Fitting a nanobody to the C-terminal domain of an AMP-binding enzyme

A protein surface that mixes charged side chains, exposed backbone and scattered hydrophobic groups is awkward to bind. Polar groups give up water when they are covered and need new hydrogen-bond partners, while nonpolar groups need a close fit. That is the problem posed by this site on an AMP-binding enzyme C-terminal domain-containing protein from Pseudomonadota.

The target sequence: MIISGGYNVYPKEVEDILNELNQIDETAVFGIPDNDLGERVAAAIVMVKNEQFNQVEIETFVNNKLARYKQPRRYVVLDSLPRNTMGKVQKNELRSKFSRP

The starting binder, a 120-residue nanobody: QVQLQESGGGLVQAGGSLRLSCAASGSKVSAYINGWYRQAPGKQRELLASISNTDITDYADSVKDRFTISRDNAKNTVYLQINSLKPEDTAVYYCNSQRPSRRLGLLDYWGQGTQVTVSS

Computed backbone of the complex, before any changes:
Amino acid sequence: MIISGGYNVYPKEVEDILNELNQIDETAVFGIPDNDLGERVAAAIVMVKNEQFNQVEIETFVNNKLARYKQPRRYVVLDSLPRNTMGKVQKNELRSKFSRP
Amino acid sequence: QVQLQESGGGLVQAGGSLRLSCAASGSKVSAYINGWYRQAPGKQRELLASISNTDITDYADSVKDRFTISRDNAKNTVYLQINSLKPEDTAVYYCNSQRPSRRLGLLDYWGQGTQVTVSS
């Protein structure tokens, strides 16, 4: 659970919406520190092979589907999500790497 | 196309060591969960060691103190160091690379295997 500006944001809800986009292969939604909000919503995105990341296109889709406070305020594009040997996404690695501006 | 090629097997005396290599082409080992398995004649294939794309490692209890998995991203190669070998370690050793894909399901690639034979 992410707490952004006093609102509860559940990463799975945001991930499920992002995953509706056919150009996205994998997503992980996590919170990073924010001076104004406490936390802001961030999304790590792995694109389908040969698909280009277009943040405006993704944001337009998300804006039609999610209330503004749930929407990612930072997108990062990765070749793969960090995982343990069981295949579980390691969101602590994402928070550590991307918590600085 | 992803291909995995094992090497480094052979005949070795008990107590000896070998370093197995798994060279990958068509993929970056840094994006996959990589594992080493073995299969002795008449037995089921068993997982020995795995390494995640973030270098987290895991080992079967039977080999934990003797085997070490590692990855060299620059050479696109995964290694298994096998020490203090025993006759019961005799098997074909296989490397494996796995990655989830929402579009393609679990990507699951195997090498052809390399024979390790441990003499008493």

Every structure and binding outcome here comes from computation, not experiment. Numbering is sequential along each chain and follows no antibody scheme.

At the start, the binder's CDR1 and CDR2 loops meet the target loop running from D79 to T85. CDR3 touches it too and reaches across to target N19, D25, E26 and V48. All substitutions are in the binder, and each design is built from and compared with the reference, the best design so far.

Provided S52→Y is present, the binder's hold is predicted to loosen greatly. The serine hydrogen-bonds to the backbone of target R83 and lies against N84 and T85. With tyrosine, no reliable binding arrangement emerges, probably because the ring cannot fit so close to the loop.

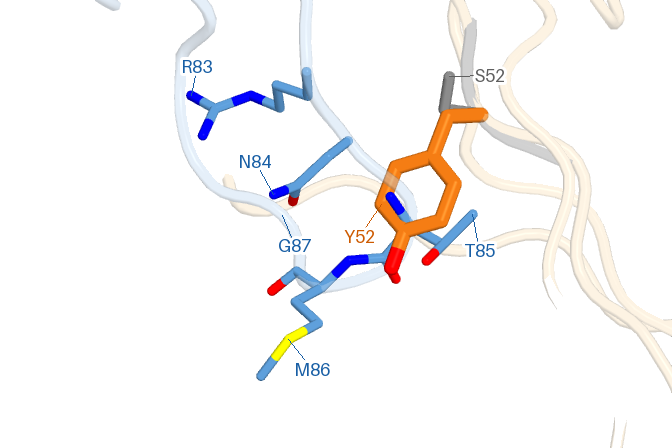
S52→Y beside target R83, N84 and T85, with the old side chain gray, the new one orange and target residues blue. In every panel, a dashed line is a polar contact in that particular model; the discussion ignores those that don't recur across predictions.

Placing I33→T, T54→L and I56→Y in the reference shifts predicted binding unfavorably. The binder repositions: its T33 bonds to the target's R83 backbone, its L54 reaches E93 and L94 on a target helix, and its Y56 leaves target N84 for that same helix. Binder positions 52 and 54 both lose hydrogen bonds to the R83 backbone, which may outweigh the gains.

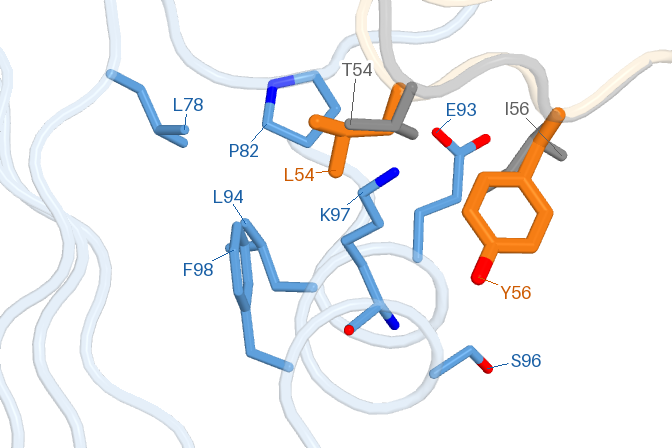
T54→L and I56→Y near target P82, E93, L94 and K97.

In the variant with S52→H, P100→Y and R102→H, modelled recognition is far poorer. The original residues contact target R83, N19 and D25, spanning both ends of the site, and the variant cannot be placed with confidence. Crowding at binder position 52 is one possible cause.

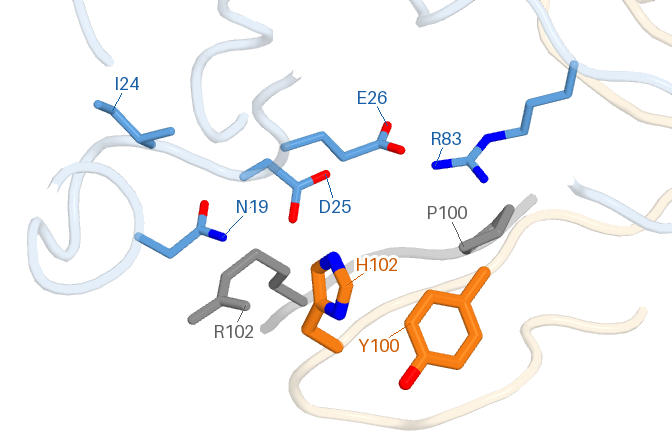
R102→H and P100→Y with target N19, D25 and R83.

With I51→R, the binder's hold is expected to stay about the same. Either side chain only grazes target T85. A new hydrogen bond from the binder's R103 backbone to target D25 brings no clear benefit, and the reference stands.

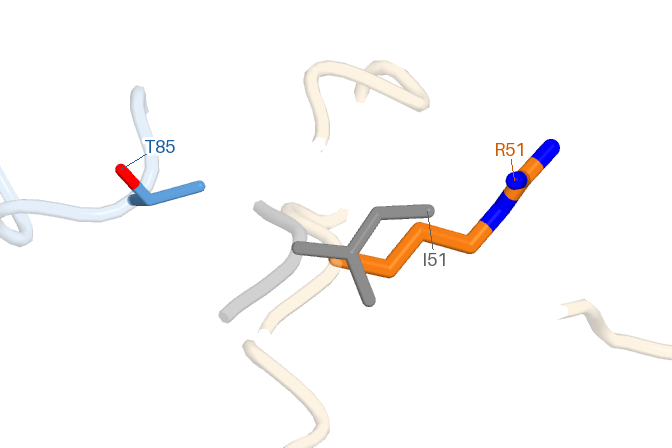
I51→R next to target T85.

Introducing N53→T, T57→F and R99→F shifts computed binding sharply for the worse, leaving no dependable pose. Binder T57 hardly participates, but N53 hydrogen-bonds to target S80, L81 and R83, and the arginine forms a salt bridge with target E26. Disrupting these polar links plausibly contributes.

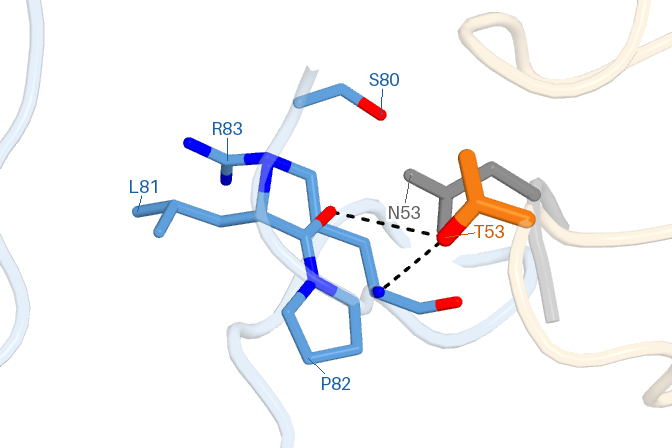
N53→T beside target S80 through R83.

In the design with S50→L, S52→N and T54→F, predicted recognition is much poorer. Three small side chains lying along target P82 to T85 all grow, and no convincing complex forms, perhaps for lack of room.

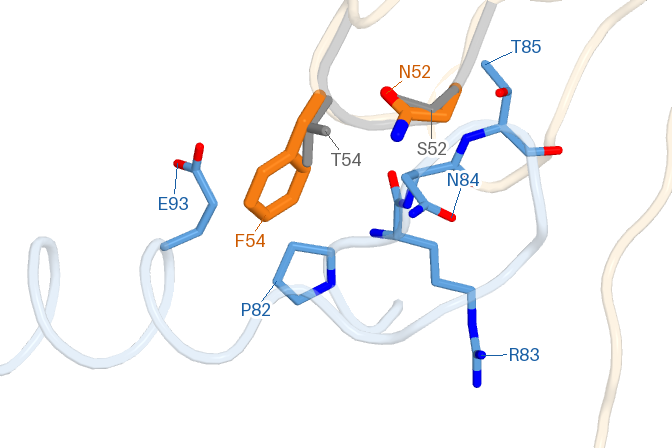
T54→F and S52→N near target P82, R83 and T85.

Provided N53→S, T54→L and P100→G are present, the modelled hold tightens, and this becomes the reference. The leucine trades a hydrogen bond to target R83 for packing across P82, E93 and L94. The serine gives up the asparagine's hydrogen bonds and the glycine makes little contact, while the binder's A31 backbone gains a bond to target S80. The smaller residues may let leucine settle against the helix, though the three effects cannot be separated.

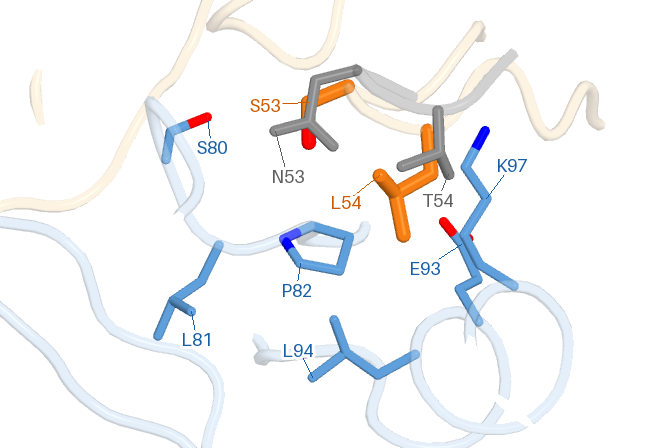
T54→L and N53→S with target S80, P82, E93 and L94.

Adding S50→L, S52→E and G100→P to this reference shifts predicted binding very unfavorably, with no trustworthy pose. Binder S50 and G100 scarcely meet the target, but S52 now hydrogen-bonds to target E93. A glutamate there would put two negative charges together, a plausible part of the loss.

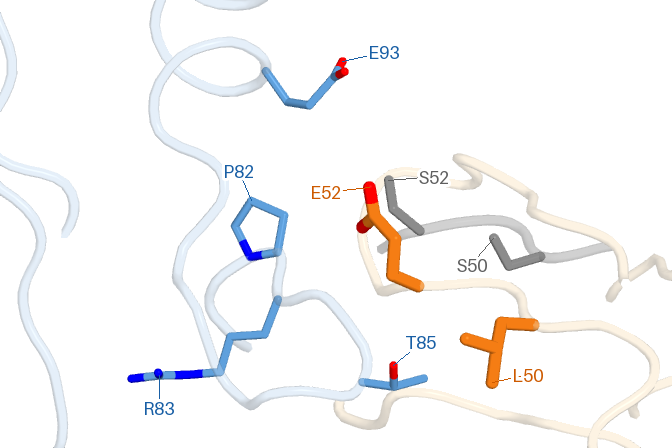
S52→E and S50→L near target T85 and E93.

In the R103→K variant, computed recognition is essentially intact. Arginine rests on target V48, whereas lysine only brushes D25, so that arginine contact seems to contribute little. The substitution is not kept.

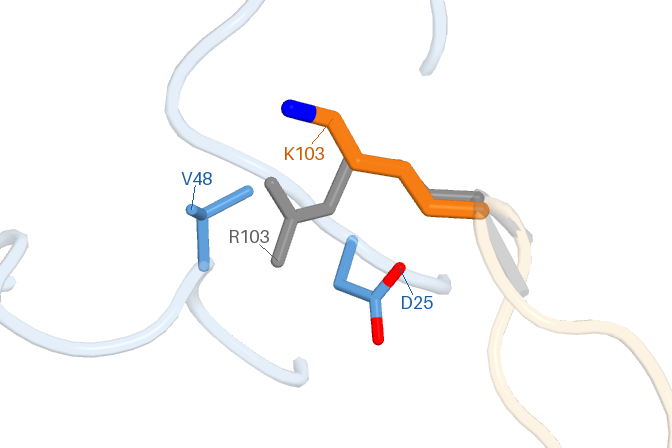
R103→K with target D25 and V48.

With Y32→P, S53→I and R99→K, the hold is predicted to loosen. Proline and isoleucine gain packing against target S80 and P82, respectively. However, lysine drops the arginine's hydrogen bond to the target's D79 backbone, and binder A31 loses its bond to target S80. The added packing apparently fails to compensate.

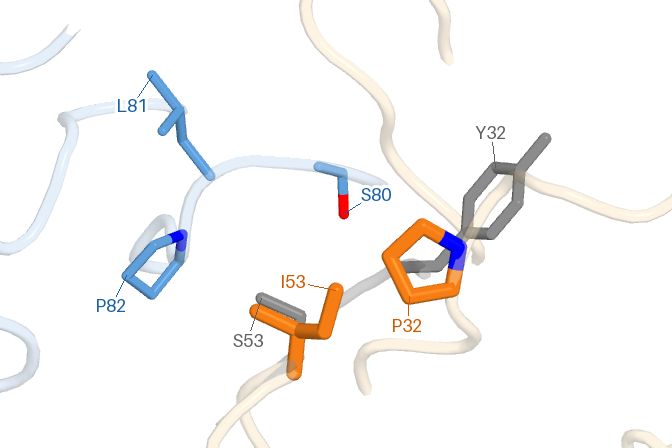
S53→I and Y32→P beside target S80, L81 and P82.

I56→Y, placed alone in the reference, shifts modelled binding favorably and is carried forward. Isoleucine touches only target E93. Tyrosine covers E93 and S96 and hydrogen-bonds to the K97 backbone, suggesting that a broad ring with a polar tip suits this helix surface.

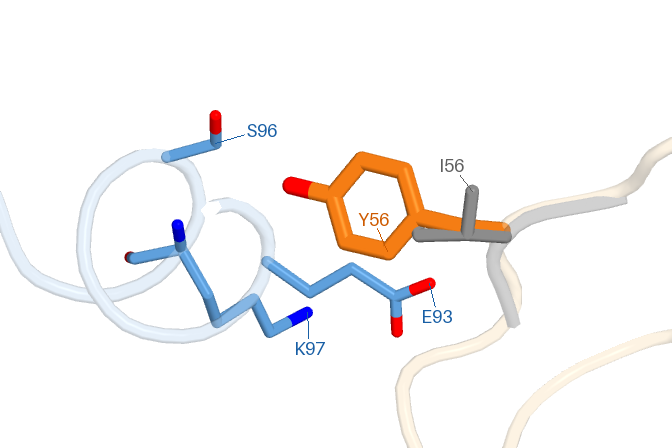
I56→Y against target E93, S96 and K97.

In the variant with I33→Y, R99→Y and S101→L, predicted recognition is far poorer, and the binder has no well-defined position. The isoleucine sits against target R83 to T85, where a ring may not fit. The other two substitutions remove side chains that hydrogen-bond to target D79 and D25.

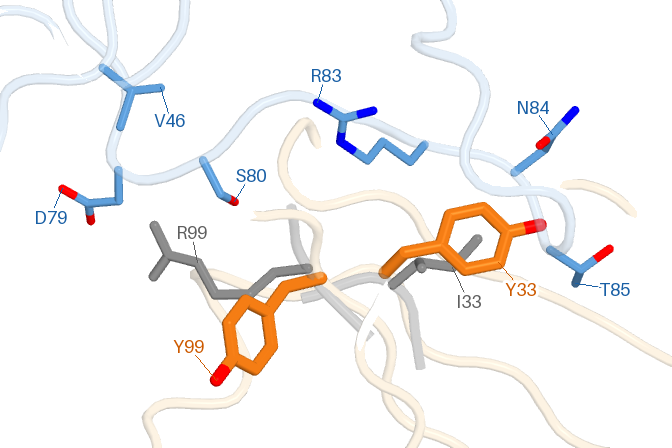
I33→Y and R99→Y near target D79, R83 and T85.

Provided R99→I, S101→I and R102→Y are present, the computed hold loosens drastically, with no credible pose. Binder R102 hydrogen-bonds to the backbone of target N19, I24 and D25. Tyrosine cannot match arginine's several donors, and the isoleucine side chains offer none to target D79 or D25, so the CDR3 network probably unravels.

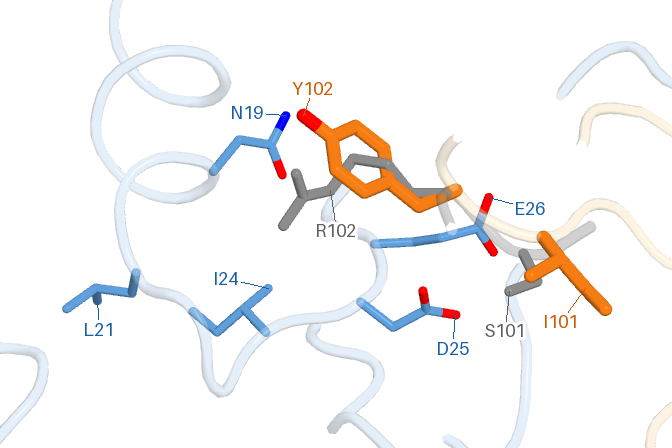
R102→Y and S101→I with target N19, I24 and D25.

Putting S53→D, G100→I and R103→G into the reference makes predicted binding much worse and the placement uncertain. The arginine's contacts with target N22 and V48 are forfeited, while charge and bulk arrive at two positions that only skim the target. Light contact need not mean spare room.

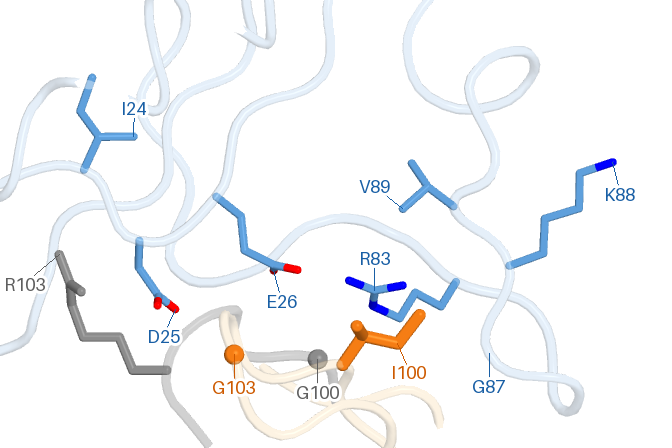
G100→I and R103→G near target D25, E26 and R83.

In the design with I33→V, L54→T and G100→Y, modelled recognition is much poorer, with no settled arrangement. Threonine is unlikely to match leucine's spread over target P82, E93, L94 and K97, and tyrosine may crowd target E26 and R83. Valine also trims a side chain that lies on the target loop.

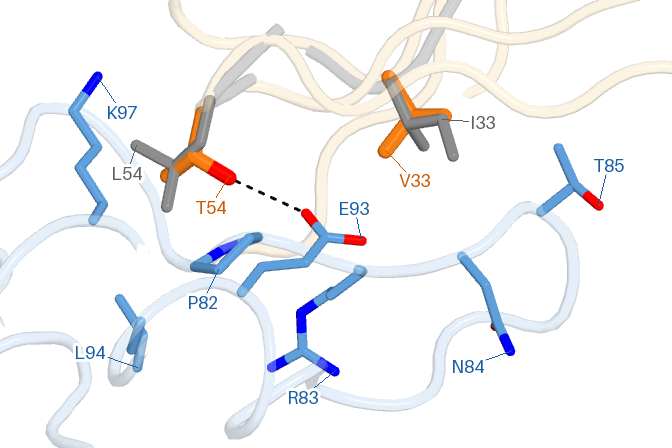
L54→T and I33→V with target P82, R83, E93 and L94.

With I33→T, R103→F and D108→N, the hold is expected to tighten, and all three enter the reference. Threonine exchanges some packing for a hydrogen bond to the target's R83 backbone. Phenylalanine lies on target D25 and V48, giving up the arginine's hydrogen bonds, and binder position 108 makes no steady contact before or after. Binder Q98 and R102 also gain bonds to the target backbone, so no single substitution earns the credit.

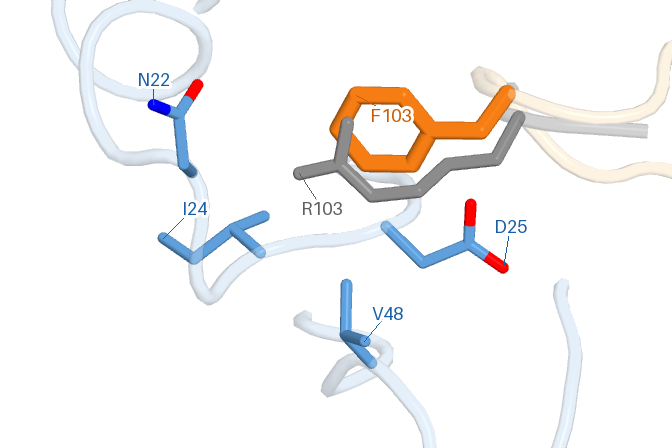
R103→F beside target N22, D25 and V48.

A31→P, placed in the reference, leaves predicted binding about where it was and is not kept. Proline preserves the backbone hydrogen bond to target S80 and adds packing against D79, while binder R102 loses one backbone bond to target D25, possibly offsetting the gain.

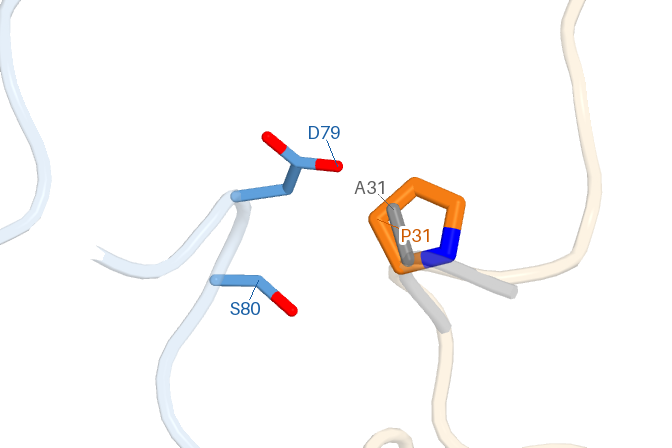
A31→P with target D79 and S80.

In the variant with T33→V, R99→I and S101→A, computed recognition is far poorer, and the binder finds no reliable seat. The original side chains hydrogen-bond to the target's R83 backbone, D79 backbone and D25, respectively. None of the nonpolar replacements can do that job, which likely accounts for the loss.

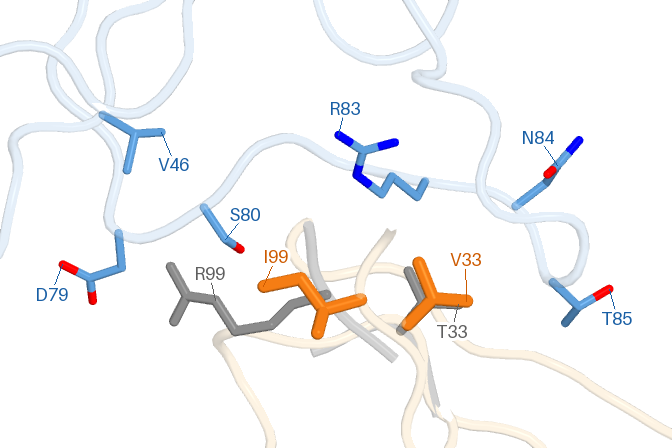
T33→V and R99→I near target D79, S80 and R83.

Provided A31→T is present, the binder's hold is predicted to stay about level, so alanine remains. Threonine, like proline, keeps the bond to target S80 and touches D79. That bond uses the binder's main chain, which may explain why all three side chains serve.

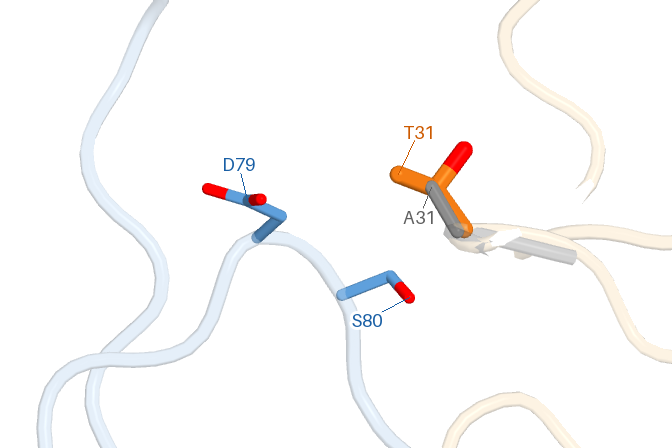
A31→T with target D79 and S80.

The best design overall carries I33→T, N53→S, T54→L, I56→Y, P100→G, R103→F and D108→N. It is predicted to bind far better than the starting nanobody, with a confidently modelled interface. It includes the trio I33→T, T54→L and I56→Y that fares worse in the starting binder, which suggests that a substitution's value depends on its neighbors.

The final sequence: QVQLQESGGGLVQAGGSLRLSCAASGSKVSAYTNGWYRQAPGKQRELLASISSLDYTDYADSVKDRFTISRDNAKNTVYLQINSLKPEDTAVYYCNSQRGSRFLGLLNYWGQGTQVTVSS

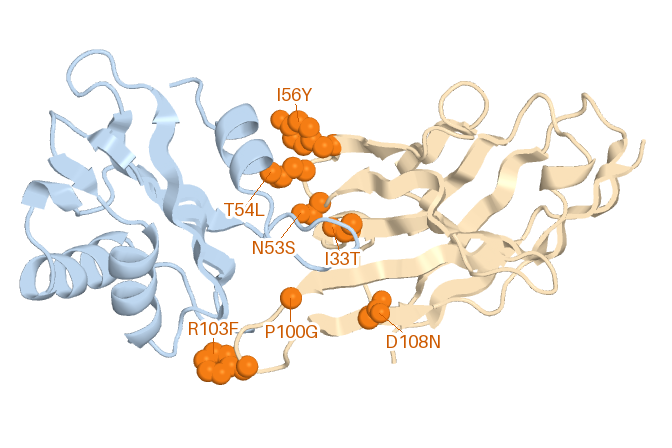
The whole final complex, with the target pale blue, the binder pale orange and the side chains that differ from the start as orange spheres.

The predictions favor a binder that pairs hydrogen bonds to this target's exposed backbone with packing at either end of the site. The polar work falls to binder T33 at target R83, binder R99 at target D79, binder S101 at target D25, and binder R102 along target N19 to D25. For packing, they favor leucine at binder position 54 between target P82 and the E93 to K97 helix, and tyrosine at 56 on that helix. Phenylalanine at 103 fits against target D25 and V48. Among the substitutions kept, only the tyrosine has its predicted benefit isolated.

The predictions also favor small residues at binder positions 52, 53 and 100, and argue most directly against a ring at 52. Every design that replaces binder S52, R99, S101 or R102 is predicted to bind worse, although nearly all of these carry other substitutions too. The things to avoid appear to be extra bulk close to the target's R83 loop and nonpolar side chains where the target needs a hydrogen-bond partner.